Q: The target is a bacterial protein of the polyketide cyclase / dehydrase and lipid transport family.

Target sequence: MPSTHAAQNEGEIVGGAPILDIVDETFIRASRHDLAAAVRERWPSWWPSLTLEVYMDRGWDGMRWTVTGDVVGSAEIWLEEHAPGVLLHHYLRADPTRRGSAYEPRALGKSHRAQRQIARLRRRHVRAWKRIAWSLKDELESDARQHR

Starting minibinder: MRRRRKARYFIMAILDEEGNPIAYTFLAEDEKGEPTVDSILVSYSDGPPGYRPPVEVSEEEYERKKREARERQ

The two are predicted to dock like this:
Amino acid sequence: MPSTHAAQNEGEIVGGAPILDIVDETFIRASRHDLAAAVRERWPSWWPSLTLEVYMDRGWDGMRWTVTGDVVGSAEIWLEEHAPGVLLHHYLRADPTRRGSAYEPRALGKSHRAQRQIARLRRRHVRAWKRIAWSLKDELESDARQHR
Amino acid sequence: MRRRRKARYFIMAILDEEGNPIAYTFLAEDEKGEPTVDSILVSYSDGPPGYRPPVEVSEEEYERKKREARERQ
Repeated sequence: MPSTHAAQNEGEIVGGAPILDIVDETFIRASRHDLAAAVRERWPSWWPSLTLEVYMDRGWDGMRWTVTGDVVGSAEIWLEEHAPGVLLHHYLRADPTRRGSAYEPRALGKSHRAQRQIARLRRRHVRAWKRIAWSLKDELESDARQHR
Repeated sequence: MRRRRKARYFIMAILDEEGNPIAYTFLAEDEKGEPTVDSILVSYSDGPPGYRPPVEVSEEEYERKKREARERQ
């Protein structure tokens, strides 16, 4: 295998790997138009412990934010047409912040204590996103059945 | 002035899959501790972005890089 392909395929990202690297897909049997509208309307309320600033509005394809607060990094929602509905993709690539800062990354060691802290942080963010994604799914699939 | 916290400035790069910047995020905390976040898009990529963690910089570098990013926008 060529070395350049191996480096890119290993997931190496220039600037190091984030401590949180969350990837999620949720299938929603609804139109992309309705899902995109819901995302645009509701995203400011989804993460109360975080501040998100839009750096790229991708319209029907989704939205990208910078994230500050308990973690600092990058978040994305990508909406992929996937008949008979949409795949809702979510990415969160971020590092925990230092106490008292919304944006200064905290160095974490490789100890078992640090790894447990990372695992707990990851579970919290995964669970928070799953609640958002499933709420969207339930509502939009119910609305799709009722709307003409 | 001696009793106030020094303002702090950070720059975070959002990268494409090849490591090229697609956005820079300018993070600051002023002398009163008030945070600001300002992201400037400098390119476009369809693939999921990575990032380079925030790095503390001088005020001079922060302002210079912000001007450069705005000119590329």

All structures and outcomes here are computed predictions, with no binding measurements behind them.

If the binder's Pro49→Ile variant were built, would it beat the starting design?

A: Probably not; they are predicted to be even, so the start remains the current lead. Either loop residue rests against target Arg64. Backbone hydrogen bonds from binder position 49 to target Arg93 and binder Asp46 to target Arg64 disappear without evident cost.

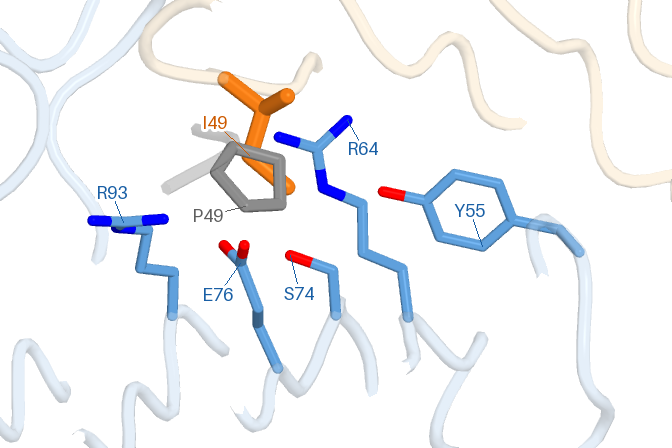
Pro49→Ile near target Arg64 and Arg93, with the old side chain gray, the new orange and target residues blue. Only one of the repeated predictions is pictured each time, with dashes for its possible hydrogen bonds; only those that persist from model to model count as bonds in the text.

Q: Do Asp38→Glu, Leu41→Gln, Pro53→Leu and Val55→Lys together hurt or help binding?

A: They help in the prediction, and this becomes the current lead. In the binder's third strand, Glu38 eases a like-charge encounter with target Glu53, and Gln41 retains contact with target Met56. In the loop, Leu53 settles against target Asp95 and Pro105, which proline only grazes, while Lys55 finds no lasting partner. No mutation can be credited alone.

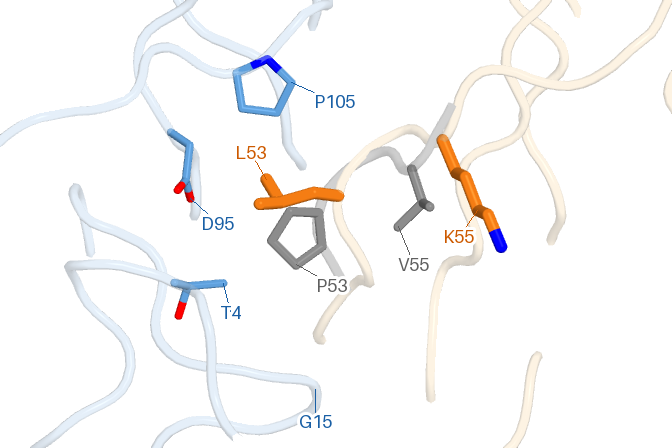
Pro53→Leu and Val55→Lys, with target Asp95 and Pro105.

Q: Does the Ser45→Gln variant bind more tightly or more loosely than the current lead?

A: More loosely, as modelled. This loop position keeps its backbone hydrogen bond to target Arg64, but binder Asp46 and Pro49 lose theirs to target Arg64 and Arg93. The small serine may support the loop's shape.

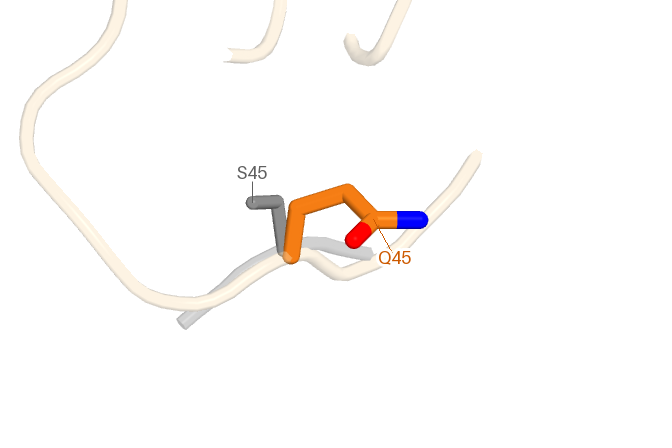
Ser45→Gln, with no target residue close enough to draw.

Q: Are Arg8→Tyr, Met12→Gly and Leu53→Ile expected to enhance or reduce affinity?

A: They are expected to reduce it greatly. In the current lead, Arg8 forms a salt bridge with target Glu104, Met12 lies against target Val72 and Gly73, and Leu53 meets target Asp95 and Pro105. The variant cannot be placed reliably, so its contacts are unknown.

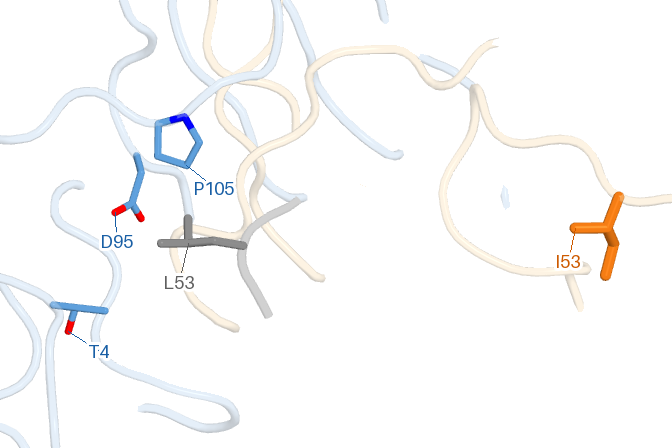
Leu53→Ile laid onto the earlier pose, near target Asp95 and Pro105.

Q: Would Arg8→Asp alone beat the current lead?

A: Probably not; it is predicted to fall far short. No dependable binding arrangement emerges. Reversing this first-strand charge plausibly turns attraction to target Glu104 into repulsion.

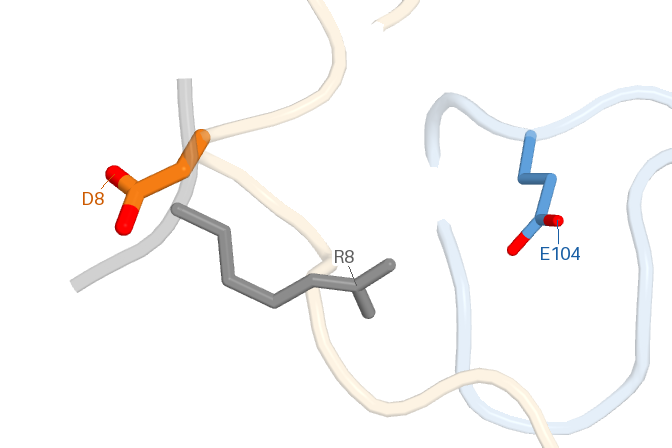
Arg8→Asp, with target Glu104.

Q: Say whether Met12→Leu, Leu27→Tyr and Tyr51→Arg hurt or help.

A: They hurt predicted binding badly. The binder shifts, with Leu12 leaving target Val72 and Gly73 to join binder Tyr27 against target Tyr103. Binder Arg51 forms a salt bridge with target Asp95 but gives up tyrosine's contacts with target Gly73, Arg93 and Ala94. This step cannot separate their effects.

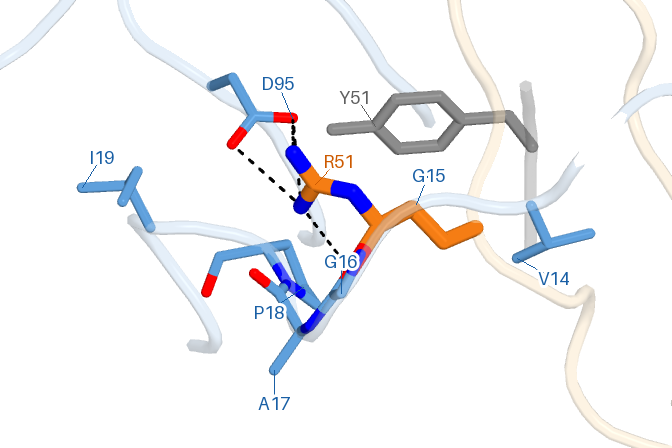
Tyr51→Arg near target Pro18 and Asp95, with the old binder laid onto the new pose.

Q: With Phe10→Val, Leu27→Gly and Tyr51→Phe, is binding tighter or looser?

A: Much looser, by prediction. Binder Val10 loses phenylalanine's contact with target Glu104, and Gly27 hardly reaches target Tyr103. Lacking a hydroxyl, binder Phe51 makes no hydrogen bonds to target Ala94 or Asp95 and lies by target Gly16 instead. Any of these losses could matter.

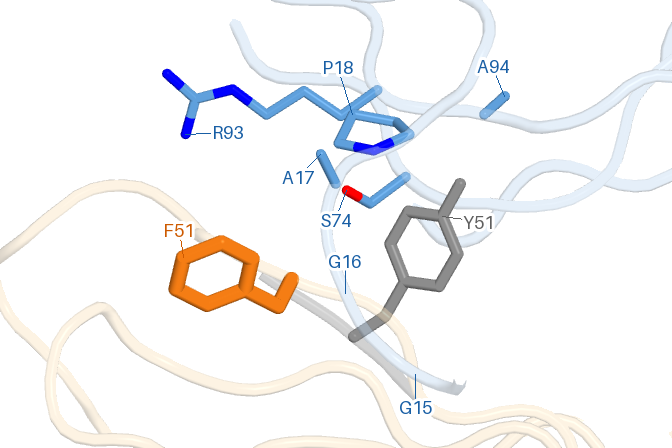
Tyr51→Phe near target Gly16, Pro18 and Ala94.

Q: Should Thr25→Leu, Tyr44→Lys, Pro48→Gln and Tyr51→Arg enhance or reduce affinity?

A: Neither is expected, so the current lead stays. Binder Leu25 touches target Thr66 without threonine's hydrogen bond, and Lys44 loses tyrosine's bond to target Arg58. Perhaps in compensation, binder Gln48 rests on target Arg93 and Arg51 pairs with target Asp95. Binder Tyr51 is evidently replaceable in some settings.

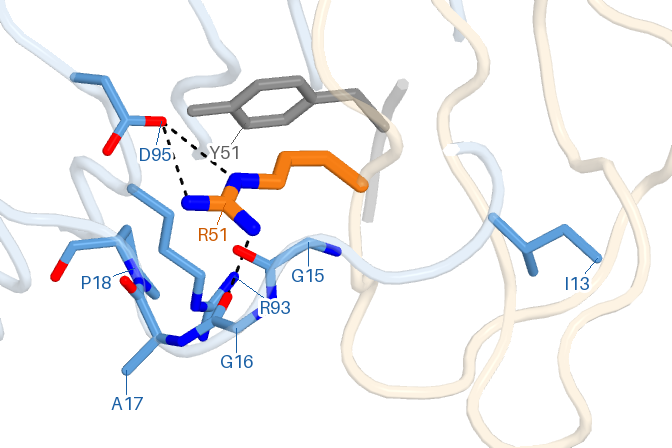
Tyr51→Arg near target Gly16, Ala17 and Asp95.

Q: Would a variant with Glu38→Asp, Ser39→Thr and Leu53→Pro outdo the current lead?

A: Probably not; they are modelled as even, and nothing carries forward. The two reversions restore the like-charge encounter with target Glu53 and loosen contact with target Asp95 and Pro105. Binder Thr39 adds hydrogen bonds to target Glu53, possibly offsetting that.

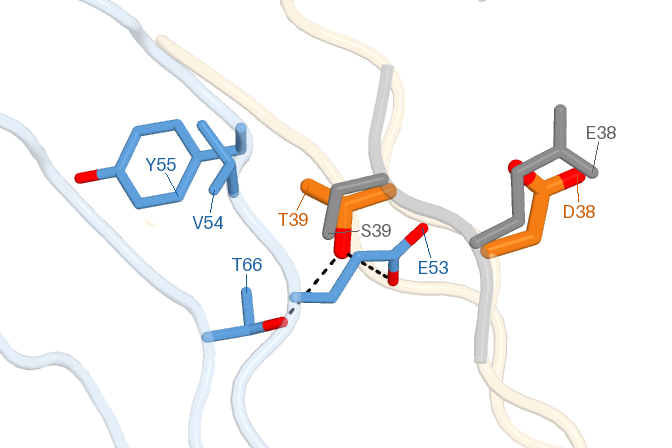
Ser39→Thr and Glu38→Asp near target Glu53, Tyr55 and Thr66.

Q: Do Phe10→Ala, Ala28→Ile, Ser39→Tyr and Pro54→Leu hurt or help?

A: They hurt severely in the prediction, which yields no trustworthy pose. In the current lead, Phe10, Ala28 and Pro54 all contact target Tyr103, while Ser39 hydrogen-bonds to target Thr66. Lost aromatic packing or added bulk could be responsible.

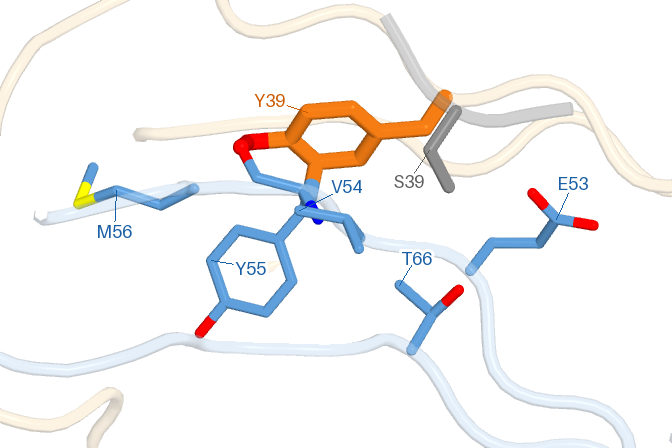
Ser39→Tyr, with target Glu53, Tyr55 and Thr66.

Q: Do Glu17→Asp, Glu38→Arg and Gln41→Asn make binding tighter or looser?

A: Far looser, as computed. Binder positions 17 and 38 have little contact before or after. The shorter Asn41 only skims target Met56, and binder Asp46 loses its salt bridge to target Arg58. These changes do not fully explain so large a drop.

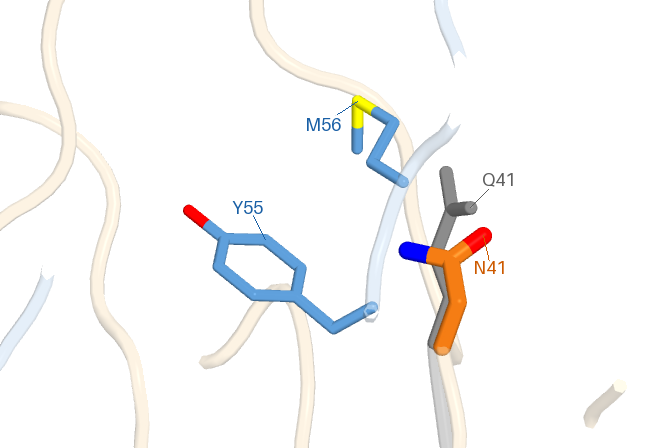
Gln41→Asn beside target Tyr55 and Met56.

Q: Is Met12→Thr expected to enhance or reduce affinity?

A: It is expected to reduce it. Methionine reaches from the binder's first strand to target Val72 and Gly73, whereas threonine, probably too short, holds no stable contact.

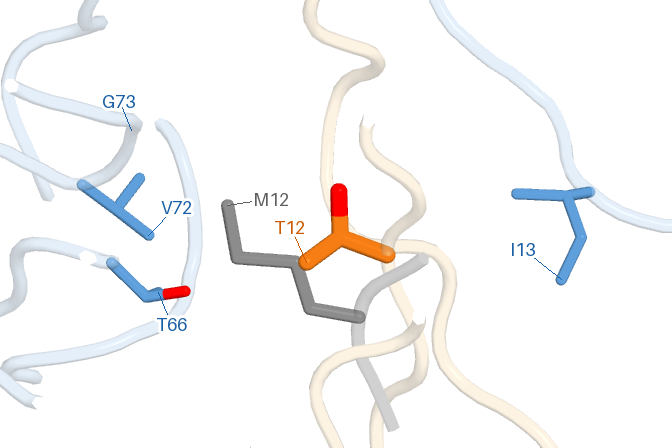
Met12→Thr, with target Val72 and Gly73.

Q: If built, would the Pro48→Leu variant beat the current lead?

A: Most likely, yes, according to the prediction, and it becomes the current lead. Proline only brushes target Tyr91 and Arg93, while leucine nestles against both. Its longer nonpolar side chain probably suits the aromatic ring and the arginine's hydrocarbon stem.

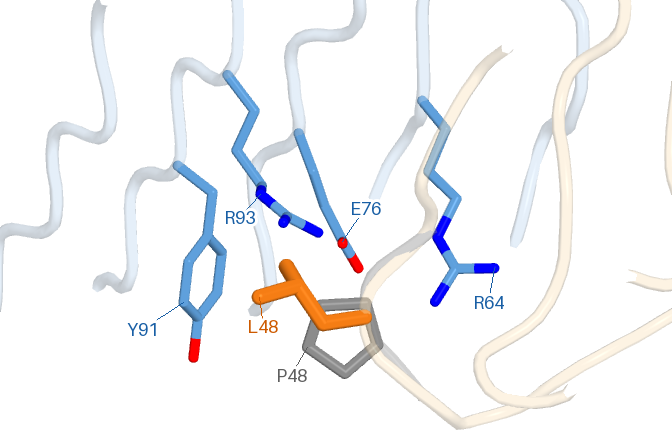
Pro48→Leu near target Tyr91 and Arg93.

Q: Say whether Thr25→Leu, Leu27→Ile and Val37→Thr hurt or help.

A: They help predicted binding, and all three carry forward. On the binder's second strand, Leu25 keeps contact with target Thr66 but drops the hydrogen bond, and Ile27 stays against target Tyr103. On the third, Thr37 turns valine's packing against target Glu53 into a hydrogen bond, which suits a carboxylate. Their separate contributions are unknown.

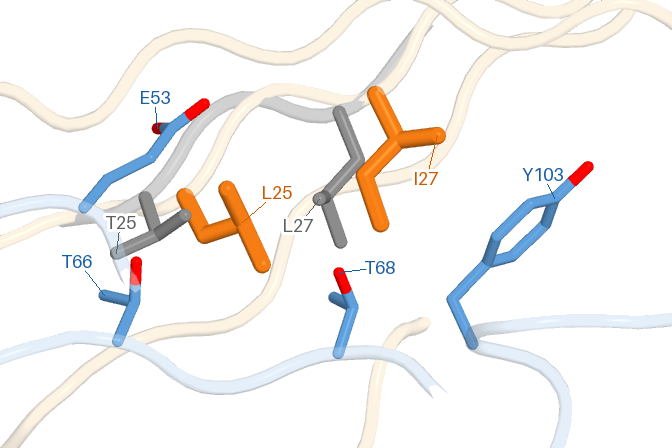
Thr25→Leu and Leu27→Ile near target Thr66 and Tyr103.

Q: Is binding tighter or looser with Leu25→Thr, Ser39→Thr, Gln41→Leu and Leu48→Pro?

A: Much looser, as modelled. Binder Thr39 lacks the hydrogen bonds serine now makes to target Glu53 and Thr66. The three reversions keep their packing partners, although one undoes the favorable Pro48→Leu. The contacts explain the drop only partly.

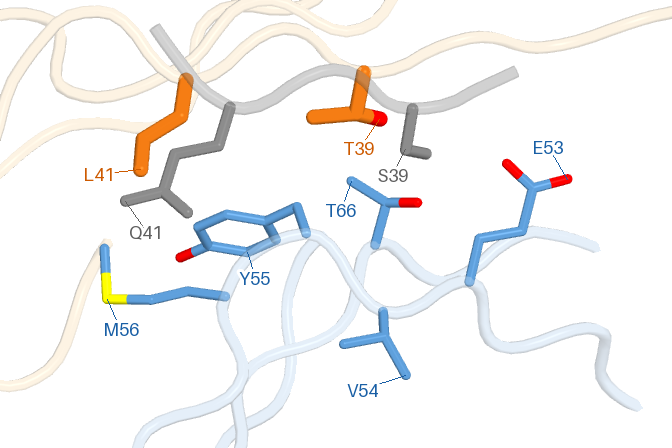
Ser39→Thr and Gln41→Leu near target Glu53, Tyr55 and Met56.

Q: Should Ala23→Ile, Ser39→Tyr, Leu48→Tyr and Tyr51→Leu enhance or reduce affinity?

A: A reduction is expected. Binder positions 23 and 48 keep their partners, but the pose moves. Binder Tyr39 presses against target Glu53 without serine's hydrogen bonds to it, and Leu51 loses those to target Ala94 and Asp95. Packing may be a poor substitute here.

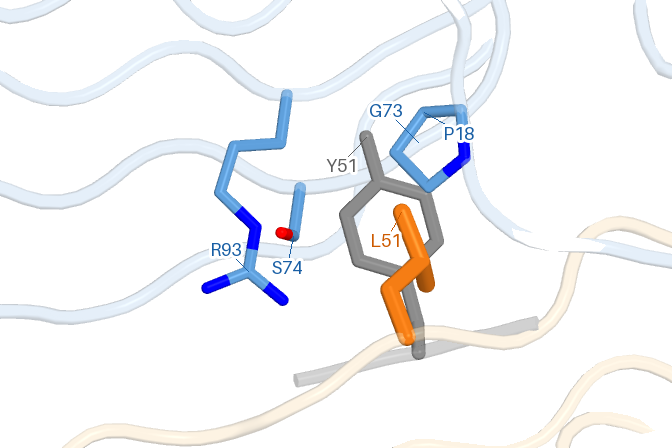
Tyr51→Leu near target Pro18, Gly73 and Arg93, with the old binder laid onto the new pose.

Q: Would Ala23→Val, Ser39→Trp and Ser43→Phe beat the current lead?

A: Probably not; the prediction puts them far behind. Binder Val23 still meets target Tyr55, while Phe43 loses serine's faint contact with target Met56. Binder Trp39 trades hydrogen bonds for packing along target Glu53 to Tyr55. Its bulk may be why binder Leu25 and Gln41 lose their packing.

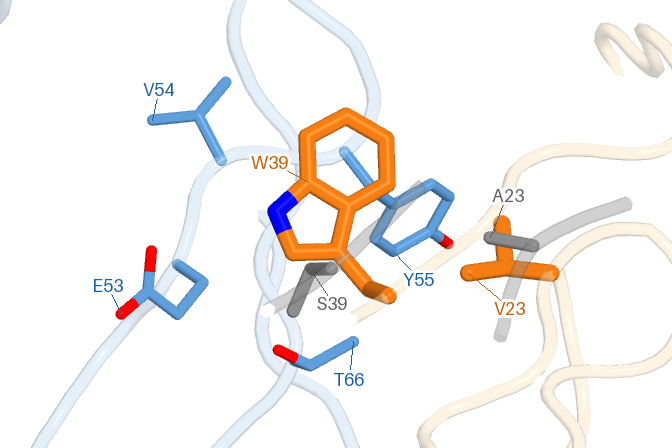
Ser39→Trp and Ala23→Val near target Glu53, Tyr55 and Thr66.

Q: Which design is best overall?

A: The one carrying Thr25→Leu, Leu27→Ile, Val37→Thr, Asp38→Glu, Leu41→Gln, Pro48→Leu, Pro53→Leu and Val55→Lys. It is predicted to bind far better than the start, with a confidently modelled interface.

Its sequence: MRRRRKARYFIMAILDEEGNPIAYLFIAEDEKGEPTTESIQVSYSDGLPGYRLPKEVSEEEYERKKREARERQ

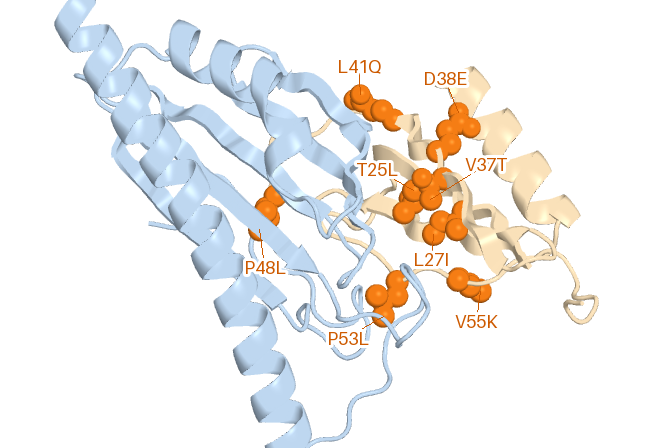
The final complex, with the target pale blue, the binder pale orange and side chains that differ from the start as orange spheres.

Q: What does this target want from a binder?

A: Judging by single mutations, the predictions favor a positive Arg8 facing target Glu104, a long Met12 reaching target Val72 and Gly73, a small Ser45 in the loop along target Arg64, and a nonpolar Leu48 on target Tyr91 and Arg93.

More tentatively, from grouped mutations, they favor hydrophobic binder residues at 10 and 27 around target Tyr103, leucines at 25 and 53 against target Thr66 and Pro105 respectively, and small hydroxyl side chains at 37 and 39 beside target Glu53. Binder position 51 seems to need a polar group that reaches target Asp95.

They disfavor an acid at binder position 8, a short side chain at 12 and glutamine at 45, and probably also bulky aromatics at 39 or stripping away the packing around target Tyr103.